# Side-chain swaps in a minibinder against Carnobacterium divergens ArsD

The binder covered an exposed strand near the C-terminus of its target, an arsenic metallochaperone ArsD family protein from Carnobacterium divergens, together with the helical surface beside it. All structures and outcomes described here were computational predictions, and none was measured.

Target sequence: MINIVYYIHEDDRVIEESINFLAFQTINNSDYQKNYTILKNEKFKTSIKYINLKNIDVINKNIKELIKKEKNCLPMVTINDNLFCKKRILTIKELSKLLDIGFNIQEQEDF

Starting binder, 75 residues: MSREEIEEKAREKLREKLEEVRKALAEEGIEFRRPLFITTEFKGGKILYFLVVLTNDEVLIFKVEEVDEEEEEEQ

Predicted starting complex, target first:
């Protein structure tokens, strides 16, 4: 099992509109993850935790302590409950290597 | 069907979905920017085609097409 958790400031438009986050969102889907398990015989799960003043006390204690210790540590990513990176999310290359998934991204003109 | 034909059909469906979304958002008076086509695949699995639309308030992501990866062609 590969469990990927993103911890992101609520309303972080820079992160939410980034190519790396948009790619992550295309695989943040239970049907996709079920198909992956069937065909690759490997399971992965994803989740996004939006952090604000109201919910900081309900998140994982270790993550809460990291946020209190270092104010600018978000965004953060954990993999199987281990801190993988701070101050950024996974890149497309990191996602591709971790899950053996290919991404292709084409920006379109507005029609 | 060849890989090229699969890609062409997927692009056609992506453009059709984009027009559908544009019309729906226009009826609500919602502008959008930076439409993206994102393709996601893994070996032995399906190829997924996504339309991503960015509005002022949210990101919209649509899975538009799903194709099996069994038809790689040699030259």
């Amino acid at each position: 099992m590969i469990n990927i958790v993103y911890y992101i400031h609520e309303d972080d438009r820079v992160i939410e509109e980034s190519i790396n986050f948009l790619a992550f969102q295309t695989i943040n889907n239970s049907d996709y993850q079920k198909n992956y398990t069937i065909l690759k015989n490997e399971k992965f799960k994803t989740s996004i935790k939006y952090i604000n003043l109201k919910n900081i006390d309900v998140i994982n204690k270790n993550i809460k302590e990291l946020i209190k210790k270092e104010k600018n540590c978000l965004p953060m990513v954990t993999i199987n409950d281990n801190l993988f990176c701070k101050k950024r999310i996974l890149t497309i290359k990191e996602l591709s290597k971790l899950l053996d998934i290919g991404f292709n991204i084409q920006e379109q003109e507005d029609f | 069907m060849s890989r090229e034909e699969i890609e062409e059909k997927a692009r056609e469906k992506l453009r059709e979905k984009l027009e559908e979304v544009r019309k729906a958002l226009a009826e609500e008076g919602i502008e959008f920017r930076r439409p993206l086509f994102i393709t996601t695949e893994f070996k032995g699995g399906k190829i997924l085609y996504f339309l991503v639309v960015l509005t002022n308030d949210e990101v919209l992501i649509f899975k538009v097409e799903e194709v099996d990866e069994e038809e790689e062609e040699e030259q």

At the start, the binder's first strand ran along the target's, with backbone hydrogen bonds from binder Pro35, Phe37, Thr39 and Glu41 to target Gln108, Gln106, Asn104 and Gly102, respectively. The side chains of binder Leu36, Ile38, Thr40 and Phe42 lay against the adjoining surface. Each candidate carried one or more swaps in the binder and was compared with the current lead, initially this starting design.

## 1. F50N

F50N ranked far worse. Phe50, in the binder's second strand, had only grazed target Thr26, yet the Asn variant could not be placed reliably. So slight a contact did not explain the loss; the ring may have supported the binder's own packing.

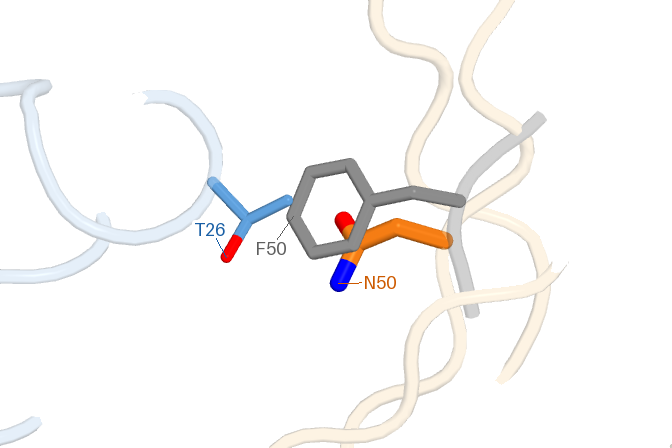
F50N near target Thr26, with the old side chain gray, the new one orange and target residues blue. In every panel, a dashed line is a polar contact in that particular model; the description keeps to bonds found in a majority of the models.

## 2. F42L/G44F/K46S

With F42L/G44F/K46S, predicted binding was far weaker, and no dependable complex emerged. Binder Phe42 had rested against target Tyr36, Leu39, Lys40 and Ile101, whereas Gly44 and Lys46 lacked consistent contacts. Losing the ring was a plausible cause, although replacing a flexible loop glycine could also have mattered.

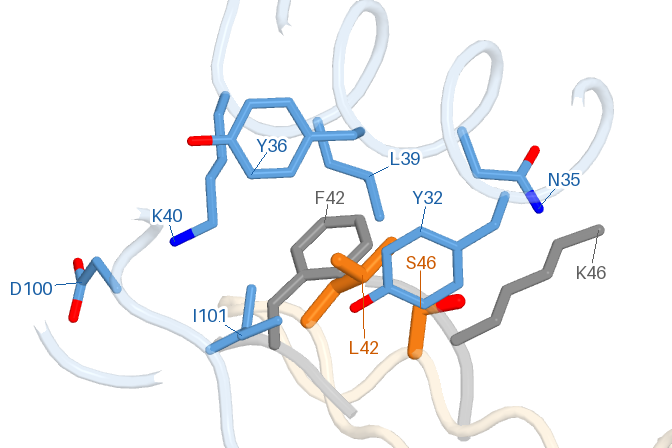
F42L and K46S with target Tyr32, Tyr36, Leu39, Lys40 and Ile101.

## 3. R34F/F42M/L48W

R34F/F42M/L48W ranked far worse, leaving the binding position uncertain. The swaps removed binder Arg34, which had hydrogen-bonded to the backbone of target Glu17, replaced the Phe42 ring and enlarged a second-strand residue with no regular target contact. Their effects could not be separated.

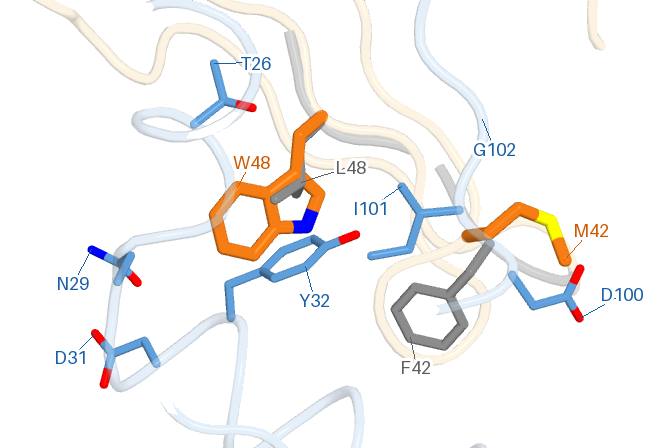
F42M and L48W, overlaid on the earlier pose, near target Thr26, Tyr32 and Ile101.

## 4. T39Y

T39Y left the ranking about the same. Binder Tyr39 kept the backbone pairing with target Asn104, and also lay against and hydrogen-bonded to target Gln106. The position accommodated a large ring without evident benefit, and the swap was not retained.

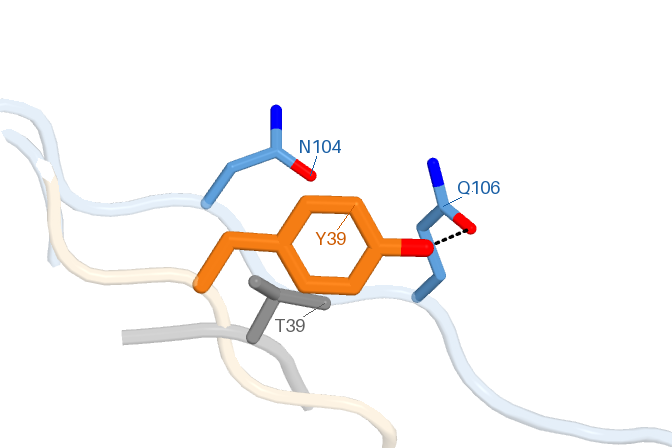
T39Y beside target Asn104 and Gln106.

## 5. L18F

The L18F candidate was predicted to bind far worse, and its placement was unresolved. Leu18, in the binder's first helix, had no persistent target contact, so lost contacts offered no explanation. The bulkier ring may have disturbed how the helix sat against the binder's sheet.

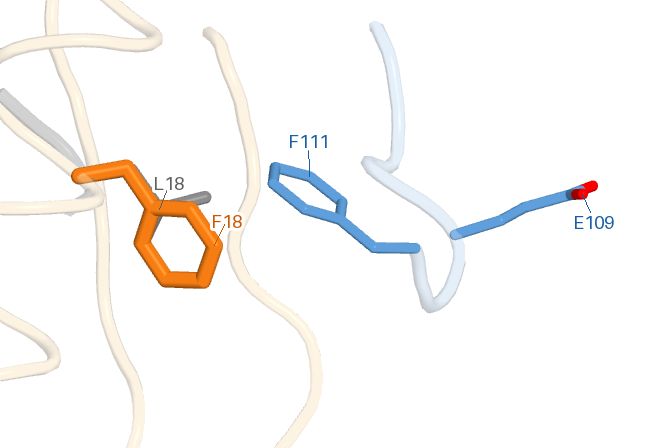
L18F near target Glu109 and Phe111.

## 6. E41D/T55I/D57I

E41D/T55I/D57I ranked about level with the current lead and was set aside. Binder Asp41 preserved the backbone bond to target Gly102, as expected for an interaction that needs no particular side chain. Binder Ile55 stayed clear of the target, and Ile57, in a loop, just brushed target Gln25.

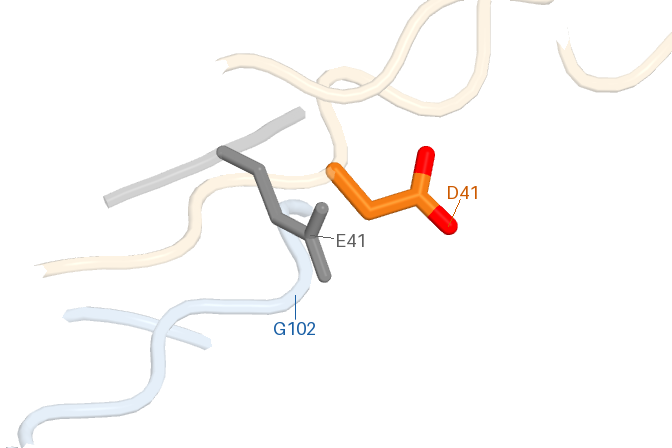
E41D next to target Gly102.

## 7. R34L/I38V/F42K

The modelled interaction became far weaker with R34L/I38V/F42K, and no reliable arrangement was found. Binder Leu34 lacked arginine's hydrogen-bonding group, Val38 shortened a side chain that had met target Thr26 and Ile105, and Lys42 put a charge in place of a ring. Any of these could have contributed.

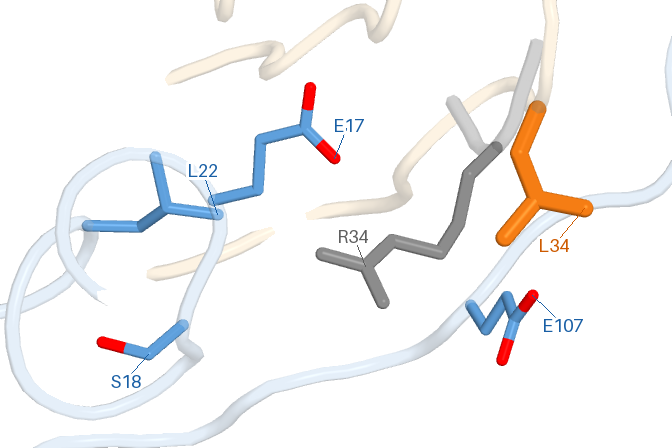
R34L, overlaid on the earlier pose, near target Glu17, Leu22 and Glu107.

## 8. R33L

R33L ranked worse. Arg33, in the binder's first strand, had formed a salt bridge with target Glu17 while lying near the like-charged target Arg13. Leucine made no lasting contact, so relief from repulsion apparently did not make up for leaving Glu17.

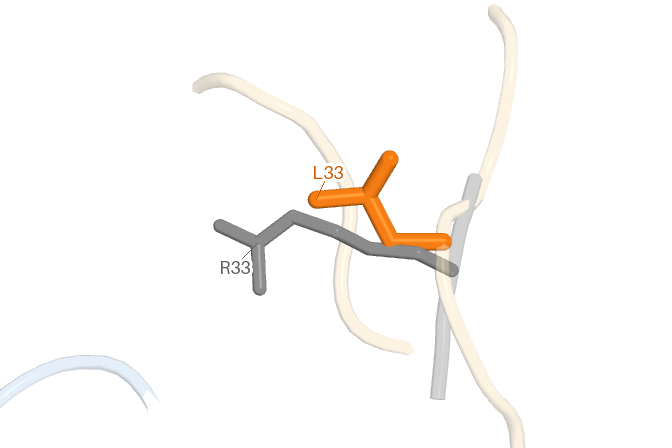
R33L, with the old binder overlaid on the new pose and no target residue close enough to draw.

## 9. F42R

F42R was predicted to bind far worse, with no trustworthy pose. This single swap isolated binder position 42. The largely nonpolar patch formed by target Tyr36, Leu39, Ile101 and the hydrocarbon stem of Lys40 probably suited a flat ring better than a flexible, charged arginine.

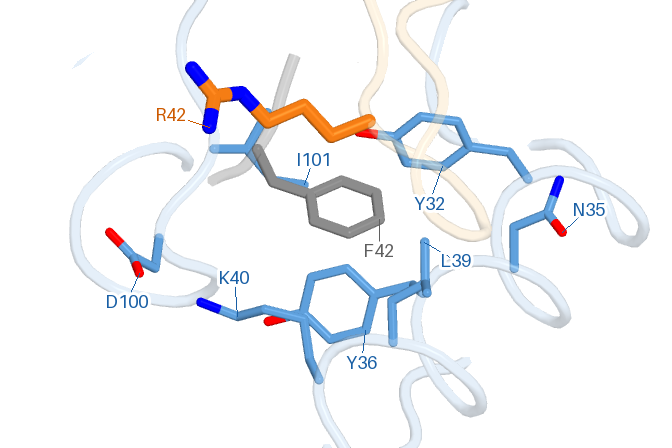
F42R, overlaid on the earlier pose, among target Tyr36, Leu39, Lys40 and Ile101.

## 10. P35A

P35A ranked better and became the current lead. Binder Ala35 kept the backbone pairing with target Gln108 and touched target Phe111. Binder Leu18 also reached Gln108, and binder Phe32 reached Phe111. Proline lacks a backbone NH and constrains a strand, so alanine may have allowed a more regular pairing.

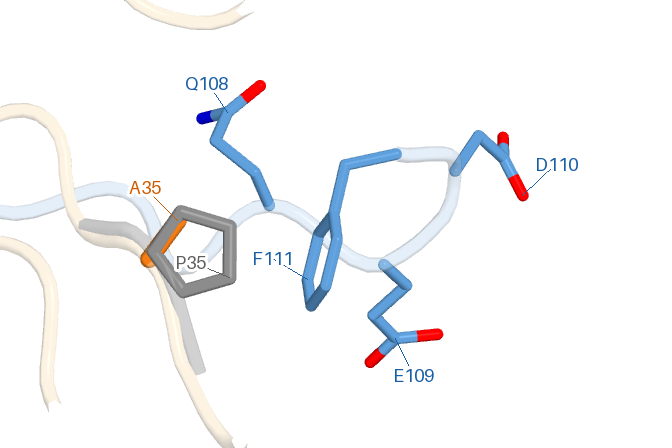
P35A beside target Gln108, Glu109, Asp110 and Phe111.

## 11. K43P

Predicted binding weakened with K43P. Lys43, in a binder loop, had no stable contact, and proline gained one with target Lys40. Nearby, however, binder Thr40 lost target Phe103 and binder Phe42 lost target Tyr32. The stiffer loop may have displaced the strand's end, outweighing contacts gained farther along.

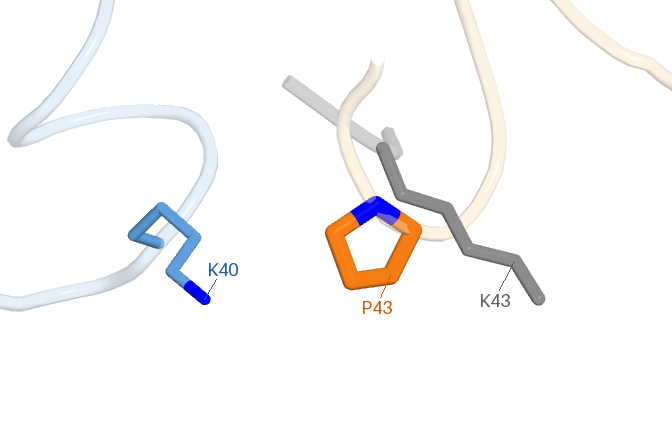
K43P near target Lys40.

## 12. F37A/T39Y/E66K

F37A/T39Y/E66K made little difference to the ranking and was not kept. Binder Ala37 retained its backbone bond but traded contact with target Gln108 for Phe111. Binder Tyr39 lay against target Asn104 and Gln106, while Lys66 remained away from the interface. Binder Phe32 and Ala35 lost target Phe111, perhaps offsetting the gains.

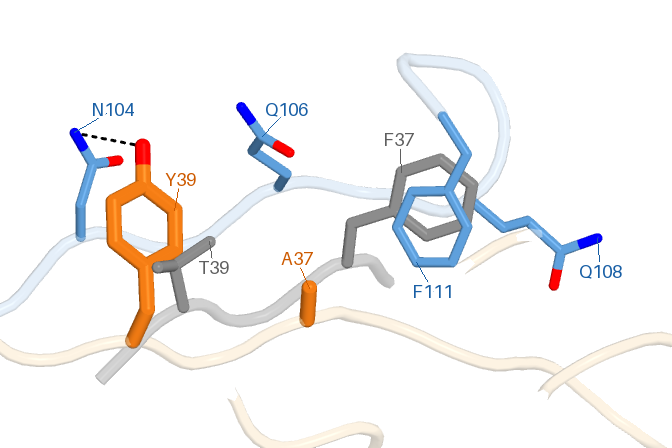
F37A and T39Y with target Asn104, Gln106, Gln108 and Phe111.

## 13. F50N

F50N, now made in the Ala35 lead, ranked worse. Binder Asn50 touched target Thr26 just as Phe50 had, so the contacts again left the loss unexplained. Both results were consistent with a need for hydrophobic bulk in the binder's second strand.

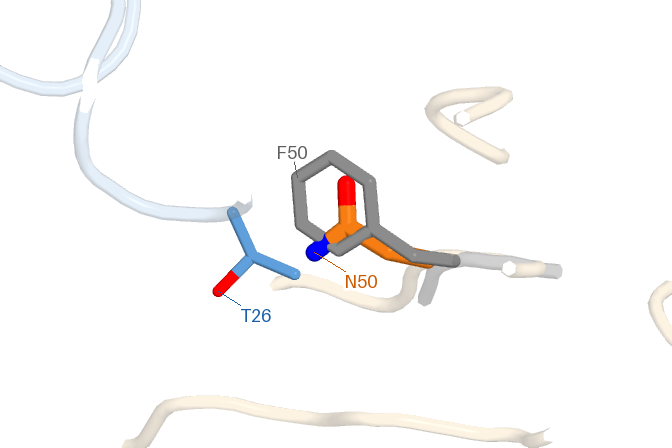
F50N beside target Thr26.

## 14. R33I

With R33I, predicted binding was essentially unchanged, and the current lead stayed. Binder Ile33 gave up both the salt bridge to target Glu17 and the repulsion from target Arg13, only skimming Glu17. The bridge therefore seemed dispensable here. Isoleucine's preference for strands might explain why it fared better than leucine, although the two were tested in different leads.

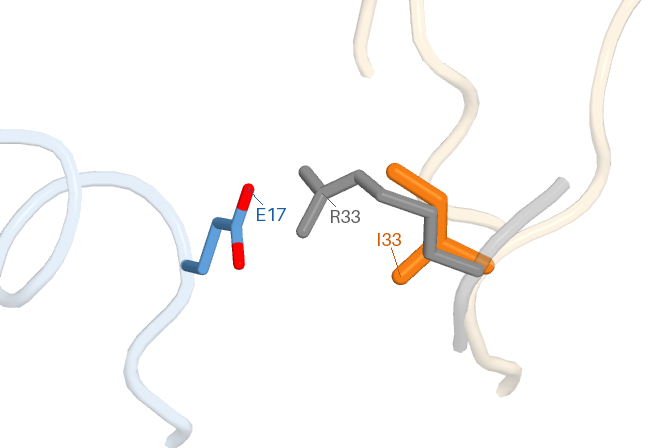
R33I near target Glu17, with the old binder overlaid on the new pose.

## 15. L18V/F42M/L54Q

L18V/F42M/L54Q was predicted to bind worse. The shorter binder Val18 no longer reached target Gln108, and Met42 kept part of the ring's patch but lost target Lys40 and Ile101. Binder Gln54 still met target Glu17. Reduced packing was a likely cause, though no swap was isolated.

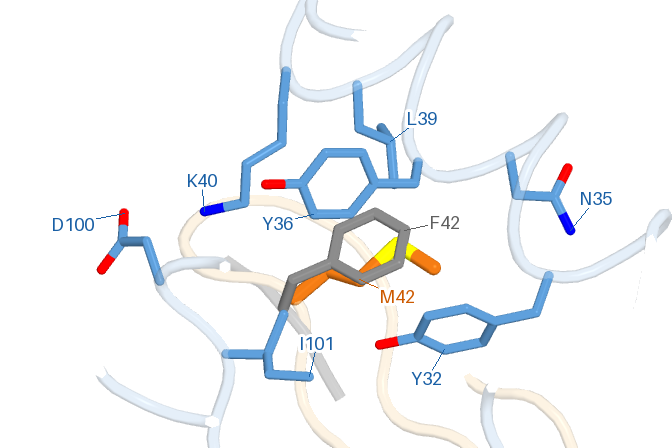
F42M among target Tyr32, Asn35, Tyr36, Leu39, Lys40 and Ile101.

## 16. F37A/T40S/E70K

F37A/T40S/E70K strengthened the modelled interaction and became the current lead. Binder Ser40 gave up contact with target Phe103 but hydrogen-bonded to target Tyr32, while Lys70, in the second helix, stayed off the interface. Target Phe111 left binder Phe32 and Ala35 for Ala37 and the first helix's Arg11, Leu14 and Arg15. The smaller Ala37 may have made room for it, but F37A had brought no net gain in candidate 12, so the credit belonged to the combination.

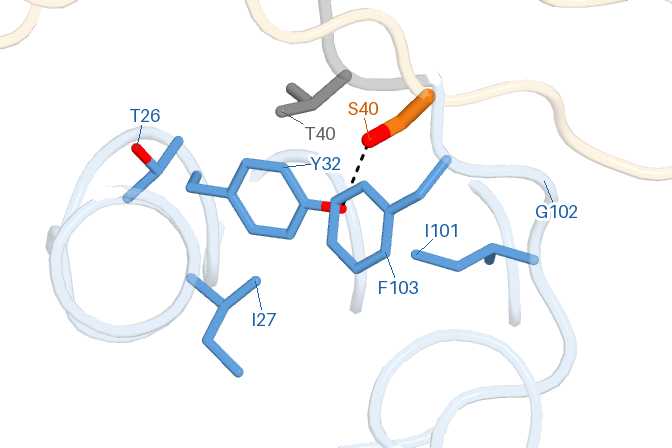
T40S with target Thr26, Tyr32, Ile101 and Phe103.

## 17. R15F/V59Y/K63T

R15F/V59Y/K63T ranked far worse. Binder Phe15 still touched target Phe111, and Tyr59, in the third strand, still met target Leu22 and Gln25. Binder Thr63 lost lysine's hydrogen bond and contact with target Asn35, while binder Ile38 and Val52 lost target Ala23 and Leu22, respectively. Crowding by tyrosine, the missing bond or both may have been responsible.

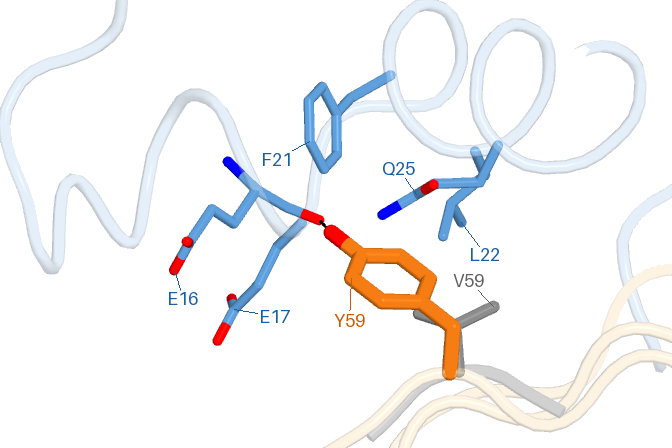
V59Y near target Glu17, Phe21, Leu22 and Gln25.

## Final design and what the target favors

Candidate 16 was the best overall. It carried P35A/F37A/T40S/E70K, ranked far better than the start and had a confidently predicted interface.

Final binder: MSREEIEEKAREKLREKLEEVRKALAEEGIEFRRALAITSEFKGGKILYFLVVLTNDEVLIFKVEEVDEKEEEEQ

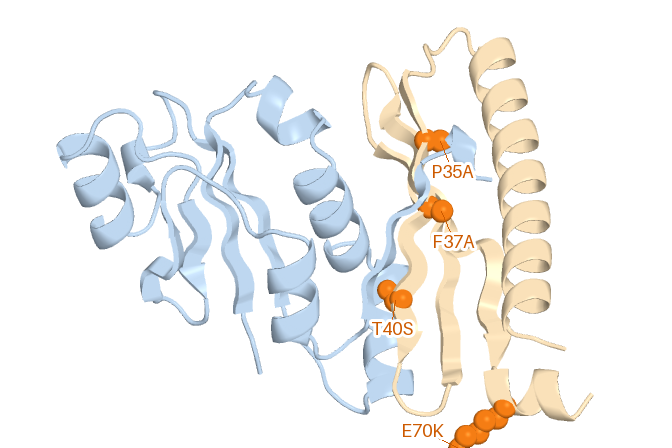
The final complex, with the target pale blue, the binder pale orange and side chains that differ from the start as orange spheres.

The predictions favored a binder strand paired through positions 35, 37, 39 and 41 with the target backbone from Gln108 to Gly102. Alanine was preferred to proline at 35, while 39 and 41 tolerated other side chains. Small residues at 37 and 40 were favored in combination, with target Phe111 lying against the binder's first helix and target Tyr32 hydrogen-bonded to Ser40.

Beside the strand, hydrophobic binder Leu36, Ile38, Phe50, Val52 and Val59 covered the surface around target Leu22 and Thr26, and binder Lys63 bonded to target Asn35. Phenylalanine was favored at 42, against target Tyr36, Leu39, Lys40 and Ile101, since every candidate replacing it ranked lower.

The single swaps to avoid, according to the predictions, were Phe at binder position 18, Leu at 33, Arg at 42, Pro at 43 and Asn at 50. Added contacts alone did not ensure stronger predicted binding.